Antibody Fv designs against a Sinocyclocheilus CARD domain-containing protein

Target sequence: LKMAEIIVKNKLNLIKWLSSDHVILLQHVQVNQLIPTAQYRELMDMTGKDRVVIKLLDIILGKGENVCRDFLDLLKNDDVNELYPELRGWIKTVDTKDNALCTLIERPKLYSFIPYRHVKNRLKVHLVKLWLIFS

Starting Fv, with VH and VL each numbered sequentially: VH: QVQLQESGPGLVKPSETLSLTCSVSGGPTDDVAYTWIRQPPGKGLEWVGYIDDDGNTGYNPSLKSRITISVAPSKNHFSLELTSMTAADTAVYYCARSSKQNRRRFKYWGQGTLVTVSS VL: DIVMTQSPVSLPVTPGEPASISCNSSQSLLNSKGINQLDWYLQKPGQSPKLMIYLVVVHNFGVPDRFSGSGSGTDFTLKISRVEAEDVGVYYCMQGLQEPPTFGPGTRVDIK

Predicted structure:
């Protein structure tokens, strides 16, 4: 629940930062399939910029950790955050990666020279599986 | 906000080198990519190449041996050099700006400058 | 290079009527995440091109609701529900999937 916790702790700031232009944000959310088309249409039909962002965040929080991570990753996209200067500064500090597995994958050139013959098959399979999912 | 303006000669002799500069004002100077795009009169658009804020470049294979794109150390301007100019290179030359992450999406454009190759 | 084609070449339209522009690519524009890398630009007379719609459907800032994009893979459409005088110009599709990014030949929209 680390990603959901980040969203909850920063919810008031996210509402403030994102409310200035929620239409482009919602379109990016739809294109990345973070919410069903029916929910996207509901949000686009609403009035009240703050109300739209609040409902979006609540929907994201309700969809679980992976969707929360994908939403935060979406906010890291420069086409999204360039509209929101304060968000842009903050989102760069947010770590959305699975630190143990993604860190190993992201630094293979140094640690691929360390022969680790005792690595369990389950760990090797898990690392490869996660690497293929996130590549 | 973000503004781009091309500058350089409007007339270049055949076989000479075109040198254009794009001045950039407004917006961040990190995590950006700058692109040259040209348009022959009455015709469509052709991507020439890009440079990002780290100095990484990519050039259109059709022009690659003739292109050099560079960015100033201050990052307030970037340049195009295109060698061995011919009449086929007569075009309006545009500079454009993108995020580094989405370098092929041209959100900001300069006004364009016409370059004519003639004796 | 990915070849982009457009139809029609020229589209005279009566003000207030709809317009529809087709764009086709020589190969799929879906990236590894399943997102189509297809953008639309408008070049009004005497002006530089302007990004209108990107990723098939996303409106750039200030683009009116009367514009809509659709399509997937190799077949894309830009629609204008009610053409206004300010919509006159040449519309270009562009693929951003790979380098060199390539533009379609353009569709000229004029008021007849």
């Amino acid at each position: 629940l680390k990603m959901a916790e980040i969203i909850v702790k920063n919810k008031l700031n996210l509402i403030k930062w994102l409310s200035s232009d929620h239409v482009i944000l919602l379109q990016h959310v739809q294109v990345n399939q973070l919410i069903p088309t029916a929910q996207y249409r509901e949000l686009m039909d609403m009035t009240g910029k703050d109300r739209v962002v609040i409902k979006l965040l609540d929907i994201i929080l309700g969809k679980g950790e992976n969707v929360c991570r994908d939403f935060l990753d979406l906010l890291k996209n420069d086409d999204v955050n360039e509209l929101y200067p304060e968000l842009r500064g903050w989102i760069k500090t947010v770590d959305t990666k699975d630190n143990a597995l993604c860190t190993l994958i992201e630094r293979p050139k140094l640690y691929s020279f360390i022969p680790y013959r005792h690595v369990k098959n389950r760990l090797k399979v898990h690392l490869v599986k996660l690497w293929l999912i996130f590549s | 906000q973000v503004q781009l303006q091309e500058s350089g000669p409007g007339l270049v002799k055949p076989s000479e080198t075109l040198s254009l500069t794009c001045s950039v004002s407004g917006g961040p100077t990190d995590d950006v990519a700058y692109t040259w795009i040209r348009q022959p009169p009455g015709k469509g658009l052709e991507w020439v190449g890009y440079i990002d804020d780290d100095g990484n470049t990519g050039y259109n294979p059709s022009l690659k041996s003739r292109i050099t794109i560079s960015v100033a150390p201050s990052k307030n301007h970037f340049s195009l050099e295109l060698t061995s100019m011919t009449a086929a290179d007569t075009a309006v030359y545009y500079c454009a700006r993108s995020s580094k992450q989405n370098r092929r999406r041209f959100k900001y454009w300069g006004q364009g400058t016409l370059v004519t190759v003639s004796s | 290079d990915i070849v982009m084609t457009q139809s029609p070449v020229s589209l005279p339209v009566t003000p207030g009527e709809p317009a529809s522009i087709s764009c086709n690519s020589s190969q799929s524009l879906l990236n590894s995440k399943g997102i189509n890398q297809l953008d639309w630009y408008l070049q009004k007379p005497g002006q530089s091109p302007k990004l209108m719609i990107y990723l098939v459907v996303v409106h750039n800032f200030g683009v009116p609701d009367r514009f809509s994009g659709s399509g997937s893979g190799t077949d894309f459409t830009l629609k204008i529900s009610r053409v206004e005088a300010e919509d006159v110009g040449v519309y270009y599709c562009m693929q951003g999937l790979q380098e060199p990014p390539t533009f379609g030949p353009g569709t000229r929209v004029d008021i007849k």

The structures and outcomes described here are all computational predictions, plausible but not verified by measurement.

For the variant with VL L55W and VL V58M, we'd expect binding to be much weaker than that of the starting design, our first running best. Both positions are in CDR-L2, where L55 grazes target H28 and V31, and V58 rests against target Q27. The model cannot place the variant reliably, so its contacts are unknown. The larger side chains may crowd this helical surface, but either could be responsible.

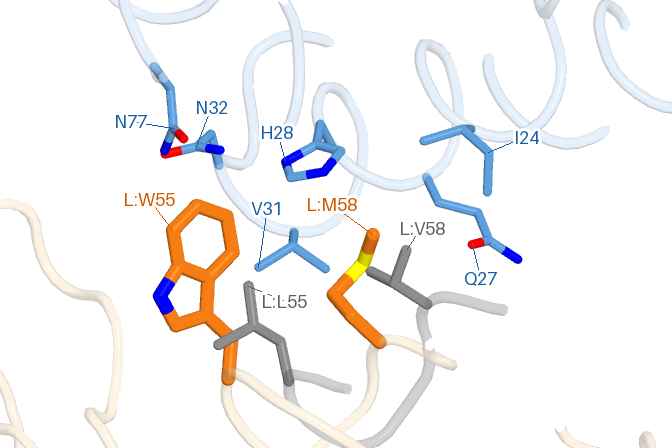
VL L55W and V58M near target Q27, H28 and V31, with old side chains in gray, new ones in orange and target residues in blue. Here and below, any dashes link polar atoms that lie close in one sampled model; some don't hold up in repeat predictions, and the text doesn't count them.

Next come VH K107R and VL V58I. Predicted verdict: a gain. In CDR-H3, R107 keeps the lysine's salt bridges to target D79 and E82 and also packs against E82. I58, one carbon larger than valine, extends its contact from target Q27 to H28 and V31, plausibly filling the space better. The pose shifts: VH P28 meets target R88, while packing is lost between VH N102 and target D79 and between VL I35 and target V31. Both substitutions enter the running best.

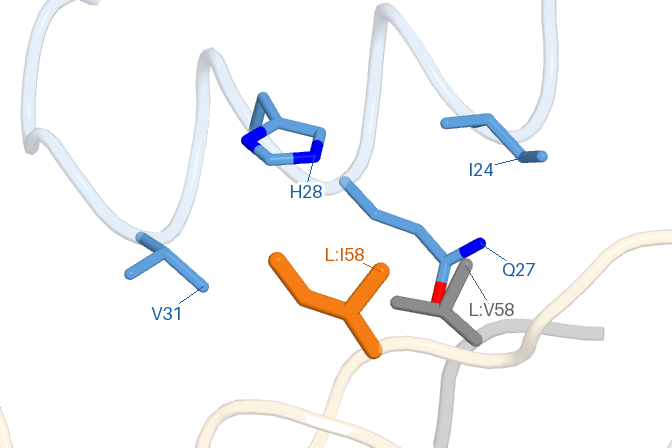
VL V58I beside target I24, Q27, H28 and V31.

What VH R107K with VL F61I does, in the model, is leave binding about as it was. The restored lysine still pairs with target D79 and E82, though without the packing on E82. Like the phenylalanine, I61 only brushes target D21 and I24, and it also grazes L83. Either positive residue appears to serve at VH 107, which hints that V58I mattered more in the previous design, although F61I blurs the comparison. Neither substitution is kept.

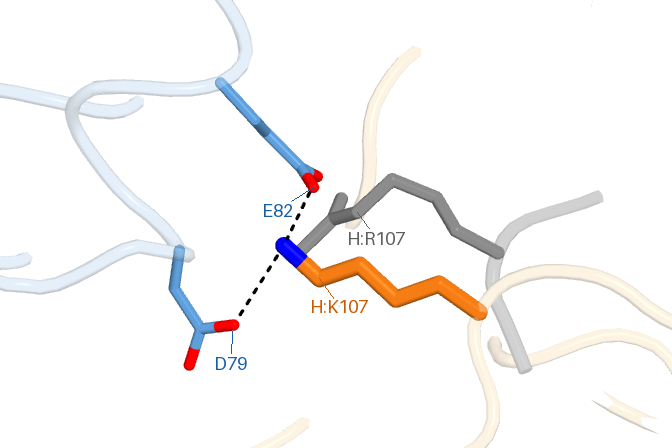
VH R107K beside target D79 and E82.

As I read the prediction, VH D30N with VL Y54H is a large loss for binding. D30, in CDR-H1, has a salt bridge to target K92 and a backbone hydrogen bond to target R88, whereas the neutral asparagine makes no lasting contact. Y54, a framework residue, hydrogen-bonds to target H28 and packs against H28 and D79. The shorter histidine retains only the D79 contact, and the pose shifts. With two attachments disturbed at once, this design alone cannot say which matters more. Both substitutions are dropped.

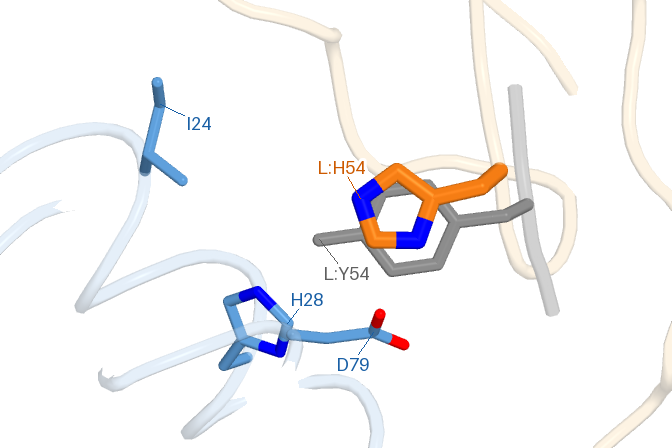
VL Y54H near target I24, H28 and D79.

Under VH P28R and VH D31F, predicted affinity for the target holds roughly steady. R28 lies against target R88 as the proline did, but brings like charges together. F31 gives up the aspartate's salt bridge to target K92 and scarcely reaches that lysine. In the shifted pose, VH R107 loses its salt bridge to target E82, while VH N102 and VL I35 recover their packing. That recovery may offset the poorer electrostatics, or these CDR-H1 contacts may simply count for little. The running best stands.

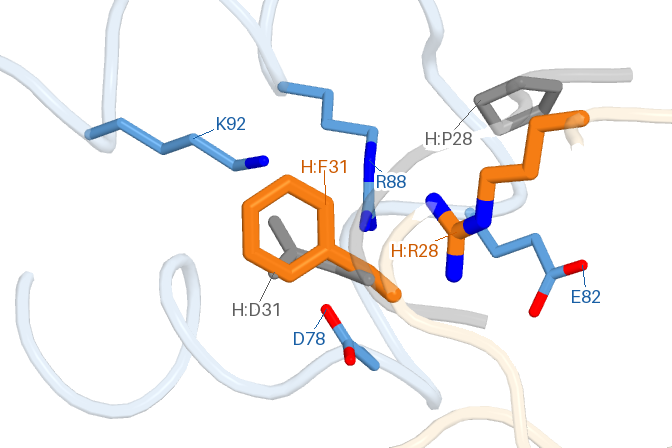
VH P28R and D31F with target D78, E82, R88 and K92.

VH D30G with VL N60Y renders the modelled binder about as sticky toward the target as before. Glycine loses the bonds to target K92 and R88, keeping only a faint touch on R88. In CDR-L2, Y60 skims target I24 just as the asparagine did. VL F61 now packs on target I24, and VH N102 and VL I35 again regain contacts. The D30 salt bridge looks dispensable, perhaps because exposed ion pairs gain little over hydration. Neither substitution carries forward.

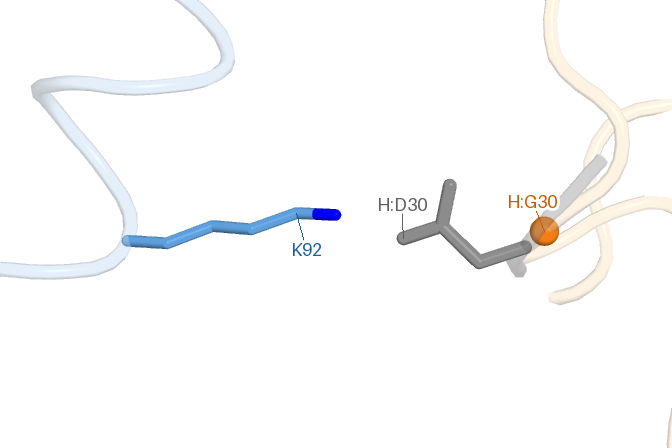
VH D30G near target K92.

For the variant with VH S99Q and VL Y54V, we'd expect binding to be far weaker than the running best's. S99, in CDR-H3, sits against target D78, where a glutamine may not fit. Valine has neither the ring nor the hydroxyl that Y54 offers target H28. No dependable pose emerges, so both explanations are inferences, and the pair is set aside.

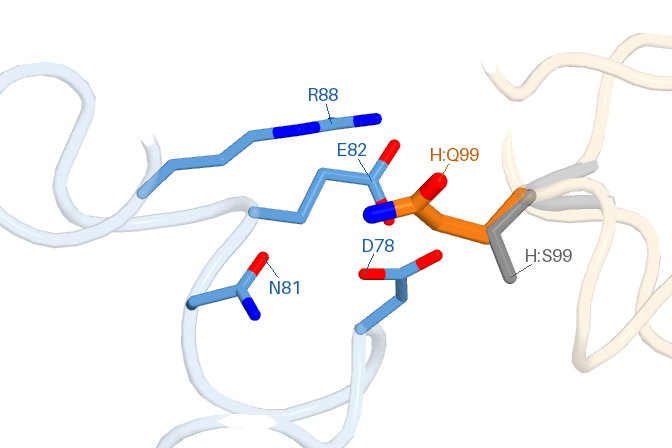
VH S99Q, laid onto the earlier design's pose, with target D78, N81, E82 and R88.

VH D30N returns, now with VL N60R. Predicted verdict: about neutral. N30 again lets go of target K92 and R88, and R60 loses the asparagine's faint contact with target I24. The pose shifts, with VH Y108 gaining a hydrogen bond to target E82 and VH Q101 losing its packing on target D78. Since D30N is tolerated here, Y54H becomes the likelier cause of the earlier large loss. The running best is unchanged.

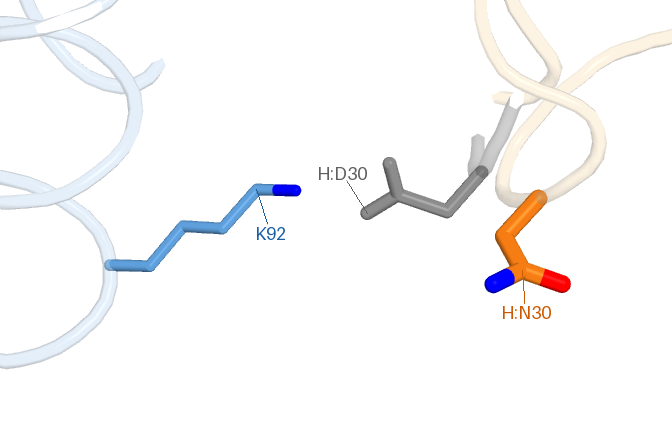
VH D30N near target K92.

What VH R105I with VH Y108G is predicted to do is reduce binding sharply. Both lie in CDR-H3. R105 packs against target D79 and forms a salt bridge with it, while Y108 only grazes target E82. The variant cannot be placed with confidence. Isoleucine would leave the carboxylate without this positive partner, and glycine could loosen the loop, but the effects cannot be separated. Both are discarded.

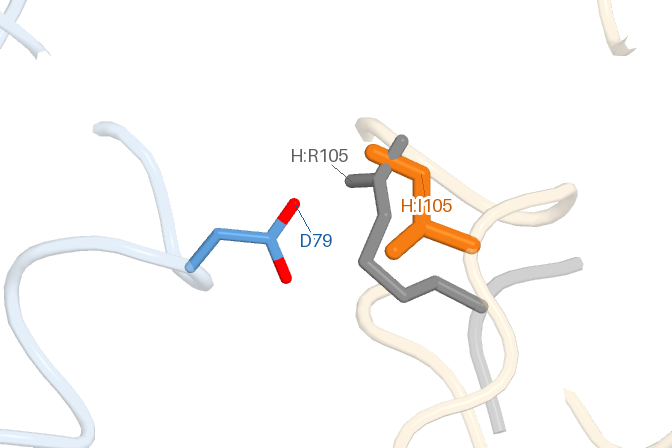
VH R105I beside target D79.

The way I see it, VH Y108N with VL H59Q is a predicted gain for binding. N108 has no persistent target contact. Q59, in CDR-L2, keeps the histidine's backbone hydrogen bond to target Q27, a bond that needs no particular side chain. VL I35 regains target V31, but VH P28 and D30 lose target R88, and VH R107 loses its salt bridge to target E82. These contacts do not explain the gain. Both substitutions join the running best, and the tolerance of Y108N casts some suspicion on R105I in the previous design.

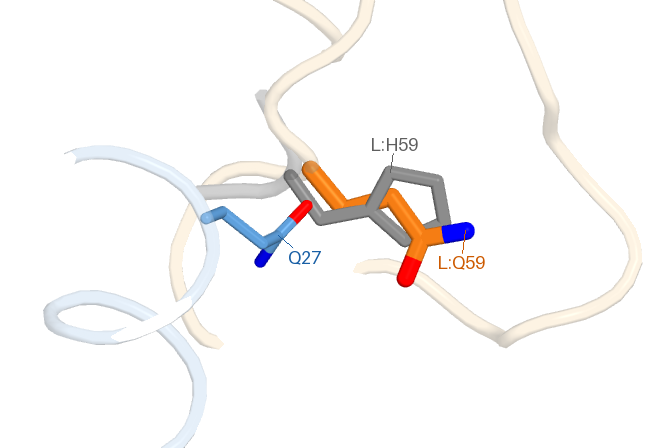
VL H59Q beside target Q27.

Under VH R97G and VH R107Q, computed affinity for the target falls steeply. In the running best, these CDR-H3 arginines form salt bridges, R97 with target E82 and R107 with target D79. Both replacements are neutral, and the model finds no trustworthy pose. Removing two positive charges opposite an acidic patch is a plausible cause, though glycine may also unsettle the base of the loop. Both arginines stay.

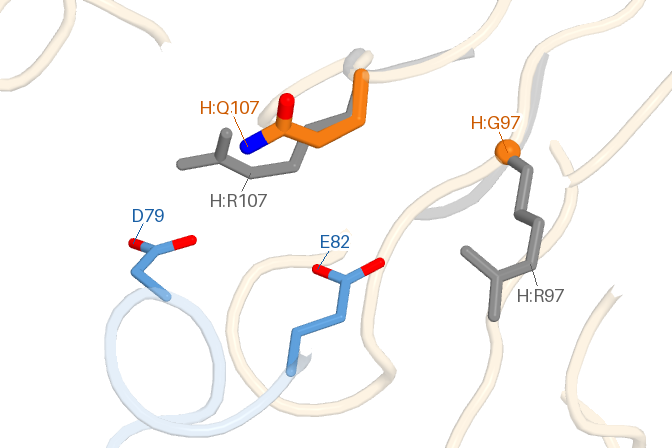
VH R107Q and R97G, laid onto the earlier design's pose, with target D79 and E82.

VH G58S with VL V56A renders the binder stickier toward the target, according to the model. Neither position, in CDR-H2 and CDR-L2 respectively, holds a steady target contact before or after, so the contacts offer no explanation. An indirect effect on loop shape is possible. Both substitutions are carried into the running best.

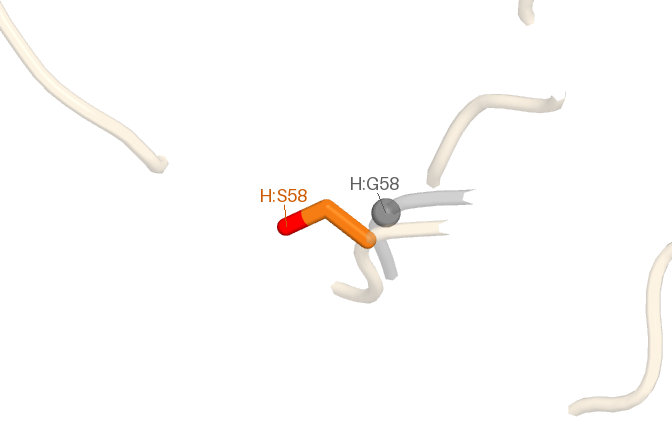
VH G58S, with no target residue close enough to be drawn.

For the variant with VL S32D and VL Y54D, we'd expect much weaker binding than the running best's. S32, in CDR-L1, makes no stable contact with the target. Aspartate at VL 54 removes the ring that lies against target H28 and would put a negative charge near target D79. No reliable pose is available to check this, but histidine, valine and aspartate at this position have now all accompanied large predicted losses. Neither substitution is kept.

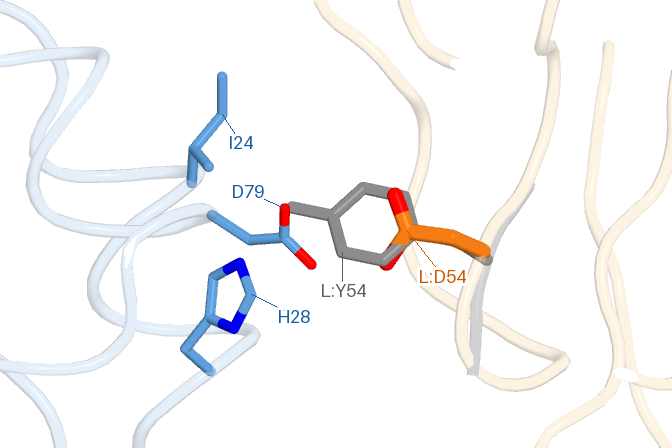
VL Y54D near target I24, H28 and D79.

Next are VL S32W and VL I58P. Predicted verdict: a large loss. I58 packs against target Q27, H28 and V31, and proline would shorten that reach and constrain the CDR-L2 backbone. Tryptophan adds considerable bulk where the serine had no steady contact. The variant's placement is uncertain, and because both VL S32 substitutions come in poorly performing designs, a role for that serine cannot be excluded. The running best stands.

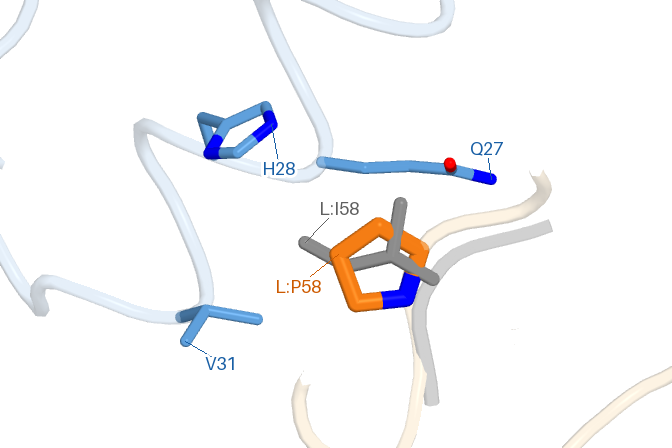
VL I58P beside target Q27, H28 and V31.

The best design overall carries VH G58S, K107R and Y108N with VL V56A, V58I and H59Q. It is predicted to bind far better than the starting design, and its interface is modelled with confidence.

Final sequence: VH: QVQLQESGPGLVKPSETLSLTCSVSGGPTDDVAYTWIRQPPGKGLEWVGYIDDDGNTSYNPSLKSRITISVAPSKNHFSLELTSMTAADTAVYYCARSSKQNRRRFRNWGQGTLVTVSS VL: DIVMTQSPVSLPVTPGEPASISCNSSQSLLNSKGINQLDWYLQKPGQSPKLMIYLAVIQNFGVPDRFSGSGSGTDFTLKISRVEAEDVGVYYCMQGLQEPPTFGPGTRVDIK

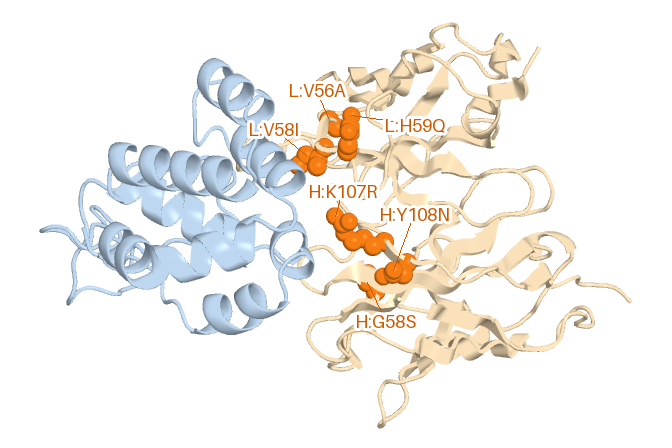
The whole final complex, with the target in pale blue, the binder in pale orange and side chains that differ from the start as orange spheres.

The predictions favor a binder that holds two patches of this target. At the acidic patch of target D78, D79 and E82, they favor a positive, polar CDR-H3: arginine at VH 105 and arginine or lysine at VH 107 to pair with D79, and probably arginine at VH 97. A small VH S99 rests on D78, while VH Q101 and N102 supply hydrogen bonds across target N77 to D79. At the helical patch of target Q27, H28 and V31, they favor tyrosine at VL 54 for packing and hydrogen bonding, isoleucine at VL 58, and the backbone bond from VL 59, with VL I35 covering V31. The salt bridges from VH D30 and D31 to target K92 appear individually expendable, and VL 60 and 61 tolerate the changes tried.

The predictions argue against stripping positive charge from CDR-H3, replacing VL Y54, adding bulk at VH 99 or at VL 55 and 58 together, and placing proline at VL 58. Every design pairs two substitutions, so these preferences are inferences, with the case for VL Y54 resting on the most consistent evidence.